Engineer: The surface this binder covers is a set of strands and neighbouring loops on an S24 family peptidase from Shewanella.

The target sequence is: MKLSPMPISCGIGGFESAAKEYAQKDLSLDEFLVIHPSTTFLTLIDGNDMVNIGIHNHDIAIVDRDITARHRDVVIINLNGDISCKILDAERRLLLSGSNDNKPIPINESDEFVIIGVVTSSIRCFKPLTLPSKVDIGPVDTSNHA

The starting 74-residue minibinder is: MSSGSRAILIDFDEDGNALMYAQSSSGKAVRMEVRADGRARVEIRDNGEVRVIEMEVPIERALDVTREIWRRLQ

This is the structural model for those sequences.
Amino acid sequence: MKLSPMPISCGIGGFESAAKEYAQKDLSLDEFLVIHPSTTFLTLIDGNDMVNIGIHNHDIAIVDRDITARHRDVVIINLNGDISCKILDAERRLLLSGSNDNKPIPINESDEFVIIGVVTSSIRCFKPLTLPSKVDIGPVDTSNHA
Amino acid sequence: MSSGSRAILIDFDEDGNALMYAQSSSGKAVRMEVRADGRARVEIRDNGEVRVIEMEVPIERALDVTREIWRRLQ
């Protein structure tokens, strides 16, 4: 993808100019979507309880640990050992699903409740997502020592 | 109680190794560590039983394998 050069503050010496007379720079999705790279991670969404806000099964959520969660944020949470994606109702202390089918879940004082991070965006992949690999290896040998 | 979309956590290091993790309050968890060269270590927790499996998984397939293990564990 080619775009006109524009200043993008990324902390990597991307715009001090190495004397390139007609260089065009490709847009990095990280620079567009990732606010705090050192505190951002990905999650795979497993289920459809968030469809009313546009997050579907197999979507990738971009999650930032360094954002303070506020009322109505989409969050990745750990509640009593369940890691899930919910909508935070900070006023009523509830965890909401983004669908009409699930009842709100109260957060009680006895619960072990941790907000892992705030979802800043989601990505729907229409082709299978593959993780980056530095090594190209042949067919996988699934023999193991059971 | 069923409750919304679950999340499989995905993290990478600077060498391209991947960590995938999921857990539930039913005492089930999966932790998959995949090296960039395709060597993987999978820890499966099921209500106090812990199994460790070493296998070869190309890193580009690691997410699908983790998801399949997680779904079968449920």

Analyst: The binder's first strand forms backbone hydrogen bonds with target Leu42, Leu44, Asp46 and Ile83, while its helix lies against target His58 and the loop around target Leu131. Every structure and outcome here is computed, not measured.

Engineer: True or false: with valine in place of Ile8 and phenylalanine in place of Glu54, predicted binding weakens against the baseline, our best design so far.

Analyst: True, it is predicted to bind less well, with no reliable placement. Binder Ile8 rests on target Leu44, while Glu54 has no lasting contact. Shorter valine may loosen that packing, but neither swap is isolated.

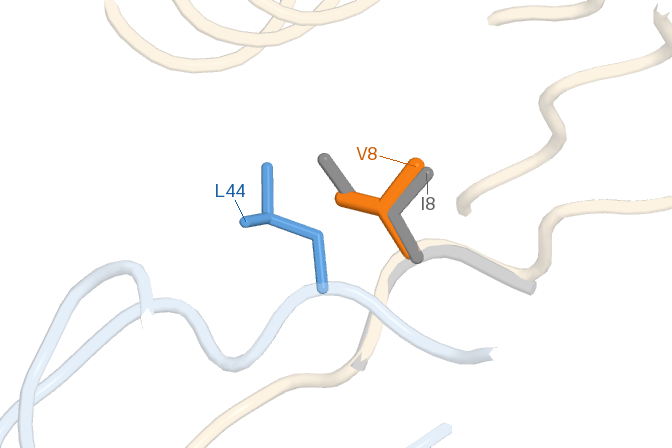
Valine in place of Ile8 beside target Leu44, with the old side chain gray, the new orange and the target blue. These views use one predicted model apiece and draw its polar contacts as dashes; the text goes by what most predictions agree on, which may be fewer bonds.

Engineer: How do glutamine in place of Leu63 and asparagine in place of Arg71 compare with the baseline?

Analyst: The pair falls short in predicted affinity, and its placement is uncertain. Helix residue Leu63 touches target Leu44 and Leu131, whereas binder Arg71 has no steady partner. Polar glutamine may suit that greasy patch poorly, though either swap could be responsible.

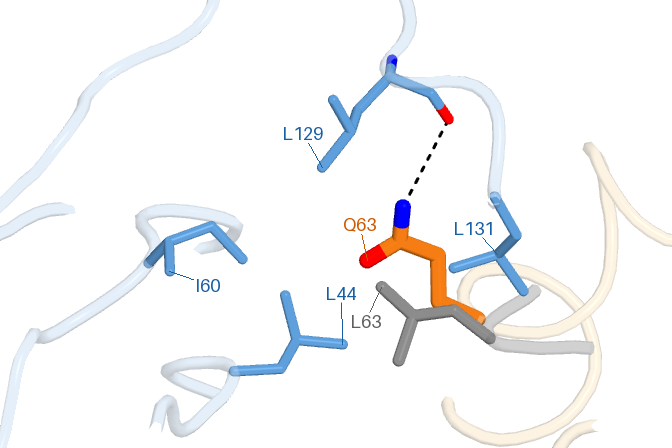
Glutamine in place of Leu63, near target Leu44 and Leu131.

Engineer: Is it correct that lysine in place of Arg6 outperforms the baseline?

Analyst: Incorrect; predicted binding is on par. Lysine keeps the strand's backbone bond to target Asp46 and adds a salt bridge to target Asp82, while binder Arg67 leaves target Leu44. Ties leave the baseline unchanged.

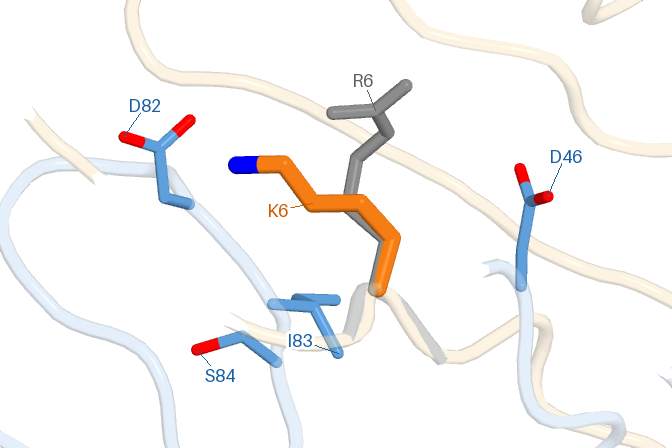
Lysine in place of Arg6, near target Asp46 and Asp82.

Engineer: True or false: aspartate in place of Ser3 weakens binding.

Analyst: False; it is expected to bind just as well. This loop position loses its backbone bond to target Lys86 and only grazes target Asp49, suggesting that bond is dispensable.

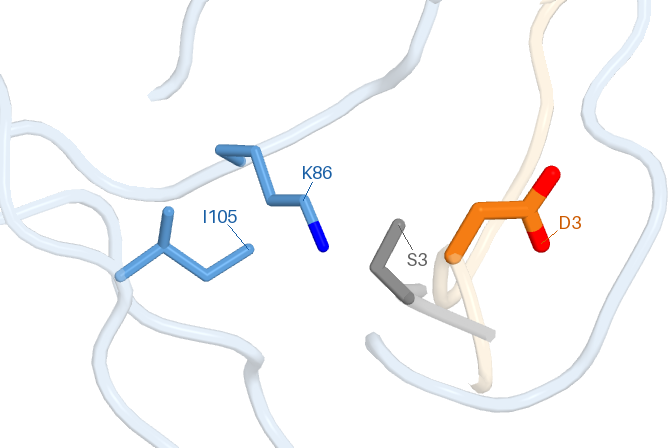
Aspartate in place of Ser3, near target Lys86 and Ile105.

Engineer: How does arginine in place of Ile59 compare?

Analyst: It outperforms the baseline in predicted affinity and is carried forward. Like isoleucine, this helix residue lies against target Leu131 and Ser133, but it adds hydrogen bonds to the backbone of target Leu131 and Pro132. Binder Ala62 gains contact with target Leu131 as Leu63 leaves target Leu44. A long hydrogen-bond donor plausibly secures the target loop.

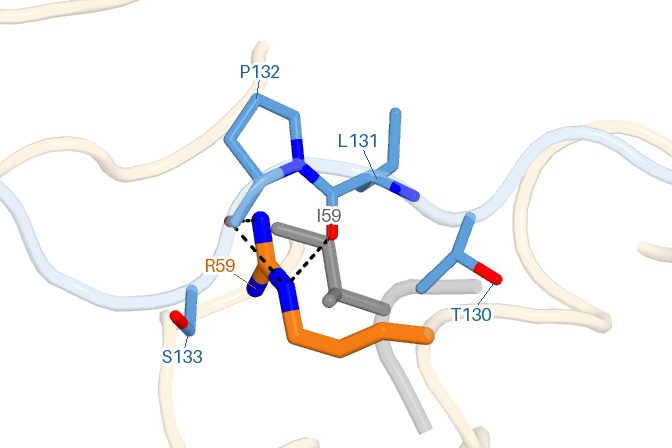
Arginine in place of Ile59 beside target Leu131 and Pro132, with the old binder overlaid on the new pose.

Engineer: Is it correct that phenylalanine in place of Leu9, with glycine in place of Asp13, improves binding?

Analyst: Incorrect; the modelled pair underperforms and finds no dependable pose. On the first strand, Leu9 meets target Ile83, and Asp13 only brushes target Ile137. The ring may crowd the interface, or flexible glycine may loosen the strand.

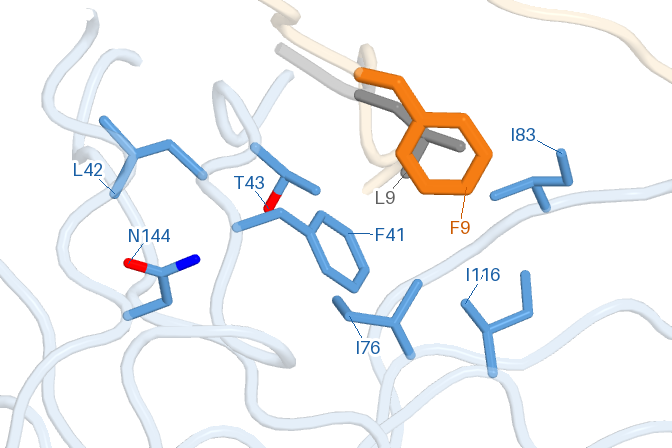
Phenylalanine in place of Leu9, near target Phe41 and Ile83.

Engineer: True or false: aspartate in place of both Phe12 and Ser25 weakens binding.

Analyst: True, predicted binding drops, with no reliable placement. Strand residue Phe12 rests on target Pro132, and loop residue Ser25 hydrogen-bonds to target Asp82. Lost packing and repulsion between aspartates are both plausible, and this round cannot separate them.

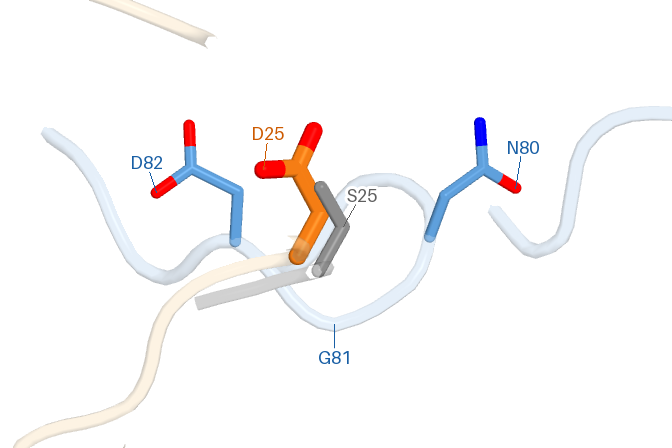
Aspartate in place of Ser25, near target Gly81 and Asp82.

Engineer: How does methionine in place of Gly16 compare?

Analyst: It closely matches the baseline in predicted affinity and is not kept. On the second strand, methionine settles against target Pro132, which glycine hardly reaches, without evident benefit.

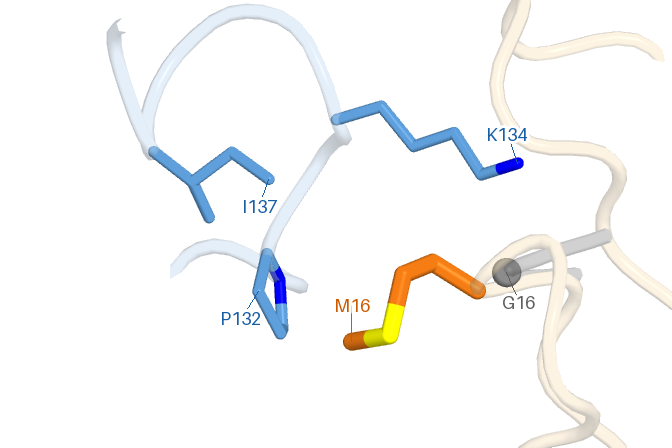
Methionine in place of Gly16, near target Pro132 and Lys134.

Engineer: Is it correct that methionine in place of Gly16, with phenylalanine in place of Arg67, outperforms the baseline?

Analyst: Correct; predicted binding improves, and both are kept. On the helix, Phe67 gives up arginine's hydrogen bond to target His58, retains packing with target Leu44 and His58, and adds target Asp46. Binder Met16 touches target Pro132 and Lys134. Binder Trp70 now engages target Asp46, and binder Asp15 pairs with target Lys134. Since methionine alone ties, the ring probably makes the difference, perhaps with methionine's help.

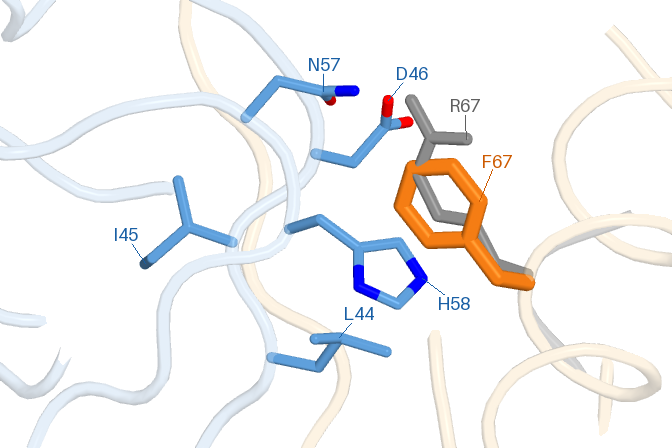
Phenylalanine in place of Arg67, near target Leu44, Asp46 and His58.

Engineer: True or false: lysine in place of Ala18 weakens binding.

Analyst: True, it is predicted to bind far less well, with no trustworthy pose. Ala18, on the second strand, just reaches target Leu131. A long, charged side chain probably fits badly beside that leucine.

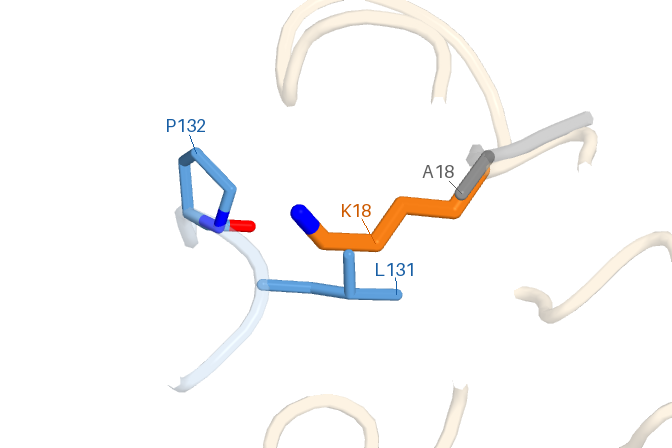
Lysine in place of Ala18 near target Leu131 and Pro132, overlaid on the earlier design's pose.

Engineer: How does phenylalanine in place of Asp11 compare?

Analyst: It beats the baseline in predicted affinity and is adopted. By now, first-strand Asp11 has no steady partner, whereas phenylalanine meets target Phe41. Pairing two aromatic side chains likely buries more nonpolar surface.

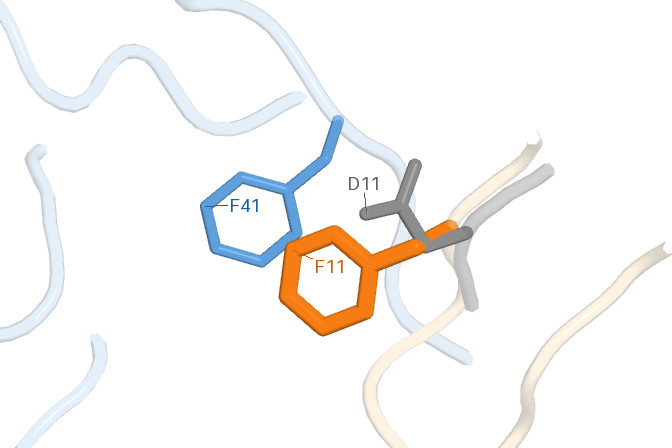
Phenylalanine in place of Asp11, beside target Phe41.

Engineer: Is it correct that histidine in place of Gly4 improves binding?

Analyst: Incorrect; computed performance is on par. Histidine only skims target Asp46, Gly47 and Asp49. The binder loop loses a backbone bond to target Asp49 and Ser5's packing against target Gly47, apparently at little cost.

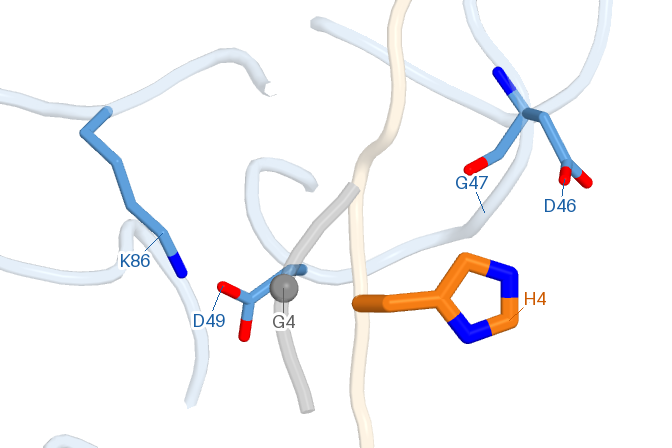
Histidine in place of Gly4, near target Asp46, Gly47 and Asp49.

Engineer: True or false: asparagine in place of Ser24 weakens binding.

Analyst: False; predicted binding holds level, so the baseline stands. Either residue on the second strand merely brushes target Gly81 and Asp82, though binder Gln74 gains a hydrogen bond to target Asp46.

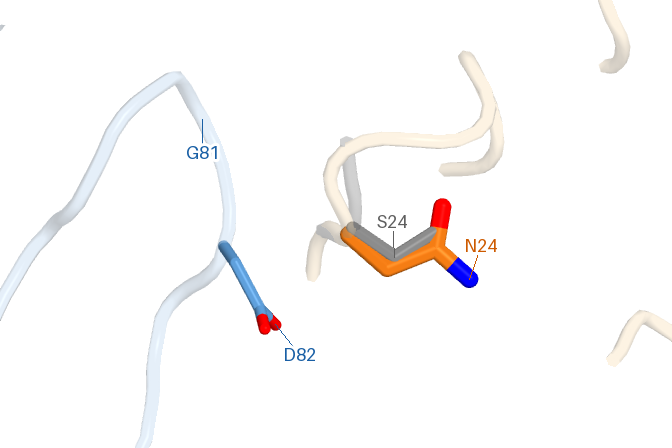
Asparagine in place of Ser24, near target Gly81 and Asp82.

Engineer: How do lysine in place of Arg6 and asparagine in place of Ser24 fare together?

Analyst: They outperform the baseline in predicted affinity, and both are kept. Binder Arg6 by now has a salt bridge to target Asp82; lysine retains it and adds packing there. Binder Asn24 stays peripheral, while Arg59 and Gln74 gain hydrogen bonds to target Leu131 and Asp46, respectively. Each swap ties alone, lysine on an earlier baseline, so neither earns sole credit.

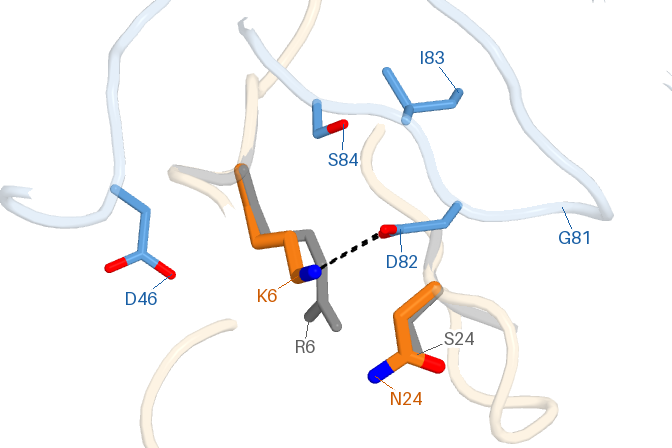
Lysine in place of Arg6 and asparagine in place of Ser24, near target Asp46, Gly81 and Asp82.

Engineer: Is it correct that alanine in place of Gly4, with tyrosine in place of Met20, improves binding?

Analyst: Incorrect; predicted binding is far worse. Alanine loses the backbone bond to target Asp49, and second-strand tyrosine loses methionine's light touch on target Leu131. That leucine also loses hydrogen bonds from binder Arg59 and packing from Ala62. Disturbing this loop contact may explain the drop, though neither swap is isolated.

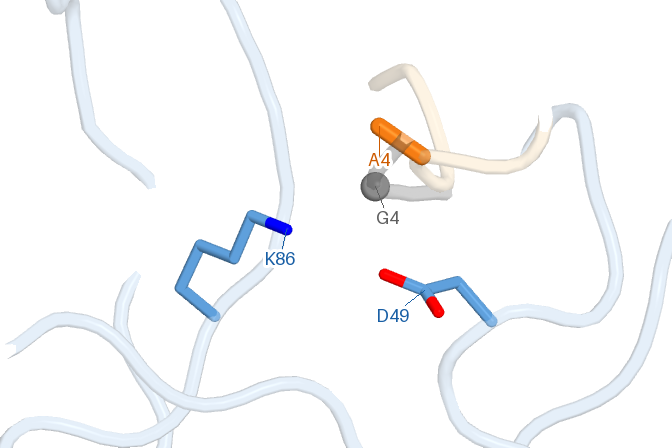
Alanine in place of Gly4, near target Asp49 and Lys86.

Engineer: True or false: methionine in place of Asn24, with isoleucine in place of Leu63, weakens binding.

Analyst: True, it is expected to bind less well. Binder Met24 remains peripheral, and Ile63 adds target Leu44 to its contacts with target Leu129 and Leu131. However, binder Lys6 releases target Asp82, and Ala7 leaves target Thr43. Those losses may outweigh the packing gained here and elsewhere.

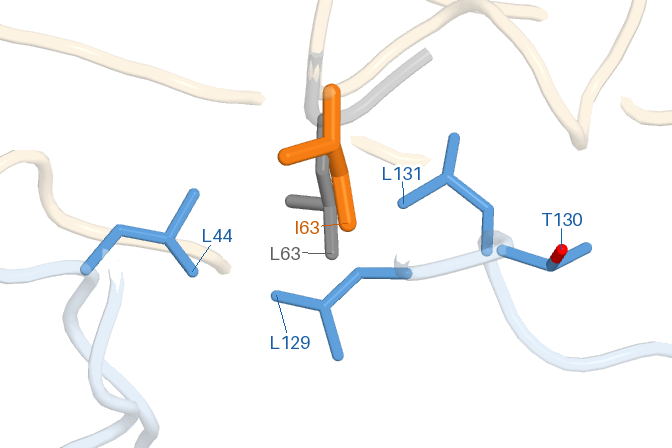
Isoleucine in place of Leu63, near target Leu44, Leu129 and Leu131.

Engineer: How do threonine in place of Ser5 and phenylalanine in place of Tyr21 compare?

Analyst: They closely match the baseline in predicted affinity. In the binder loop, threonine keeps bonds to target Asp49 and Cys85, loses those to target Gly47 and Asn48, and reaches target Met50. Either ring at binder position 21 covers target Ile83, so the hydroxyl seems unnecessary.

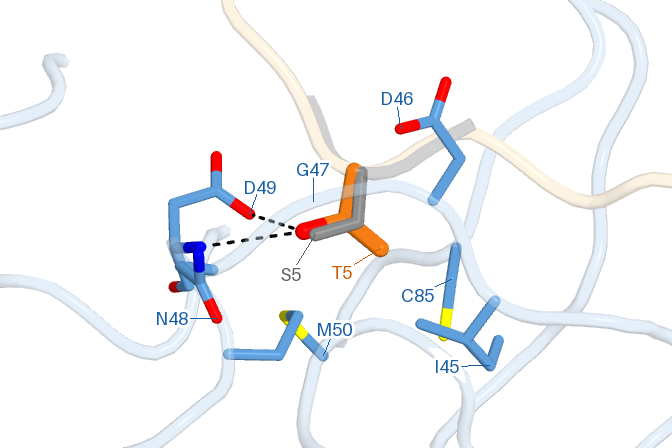
Threonine in place of Ser5, near target Gly47, Asp49, Met50 and Cys85.

Engineer: Is it correct that phenylalanine in place of Asp64 outperforms the baseline?

Analyst: Incorrect; it is predicted to underperform. Helix residue Asp64 grazes target His58, and the ring finds no steady partner. The cost may be indirect: binder Arg59 loses a hydrogen bond to target Leu131, and Arg71 its salt bridge to target Asp46.

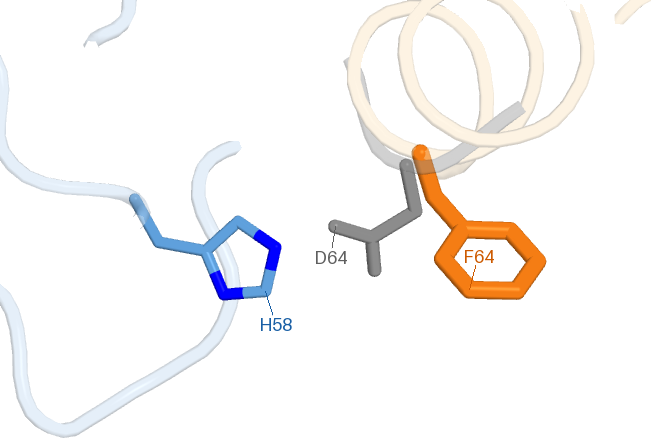
Phenylalanine in place of Asp64, near target His58.

Engineer: True or false: lysine in place of Trp70 weakens binding.

Analyst: True, predicted binding falls sharply. On the helix, tryptophan lies against target Asp46 and hydrogen-bonds to it. Lysine keeps contact and forms a salt bridge, but binder Gly4 and Gln23 lose backbone bonds to target Asp49 and Ile83. The broad ring may support the binder's seating in a way charge cannot.

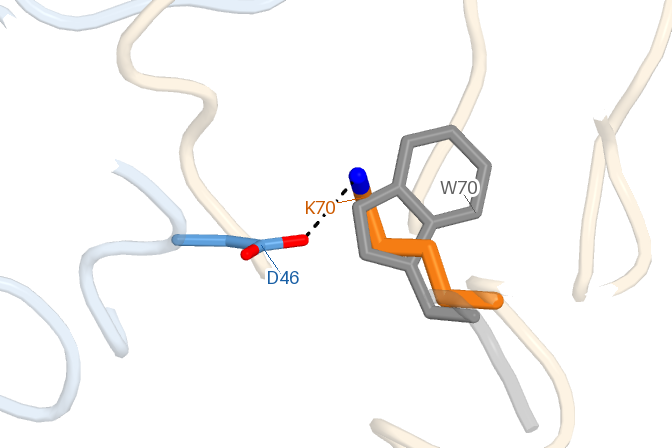
Lysine in place of Trp70, beside target Asp46.

Engineer: Which design is best overall?

Analyst: The one carrying Lys6, Phe11, Met16, Asn24, Arg59 and Phe67. It is predicted to bind far better than the start, with a confidently modelled interface.

Its sequence is: MSSGSKAILIFFDEDMNALMYAQNSSGKAVRMEVRADGRARVEIRDNGEVRVIEMEVPRERALDVTFEIWRRLQ

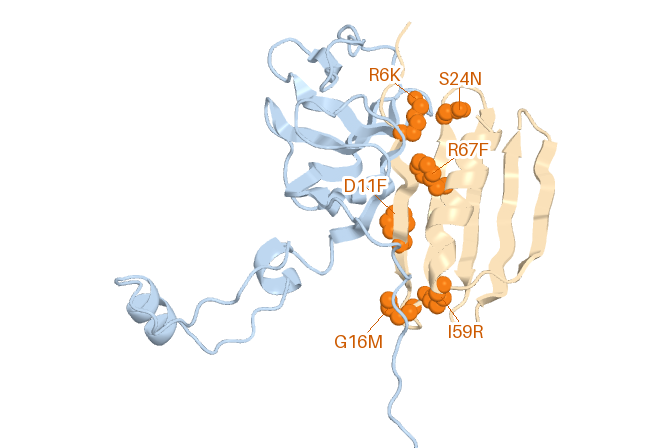
The final complex, with the target pale blue, the binder pale orange and the changed side chains as orange spheres.

Engineer: What does this target want from a binder?

Analyst: The predictions favor a strand paired through its backbone at binder positions 6, 7, 8 and 10, with nonpolar Ile8, Leu9 and Phe11 covering target Leu44, Ile83 and Phe41. Nearby, they favor a small hydroxyl side chain at binder position 5, and Lys6 against target Asp82 when Asn24 accompanies it.

At the target's Leu131 loop, they favor hydrogen bonds from binder Arg59 and nonpolar packing from Phe12, Met16, Ala62 and Leu63. Around target Asp46 and His58, they favor aromatic binder residues Phe67 and Trp70, with polar support from Arg71 and Gln74.

They disfavor lysine at binder positions 18 and 70 and phenylalanine at 64. Paired swaps also caution, less directly, against polar residues at 12 or 63 and bulkier rings at 9 or 20. An added contact alone often brings no predicted gain, so a swap is best judged by what it preserves across the whole interface as well as what it adds.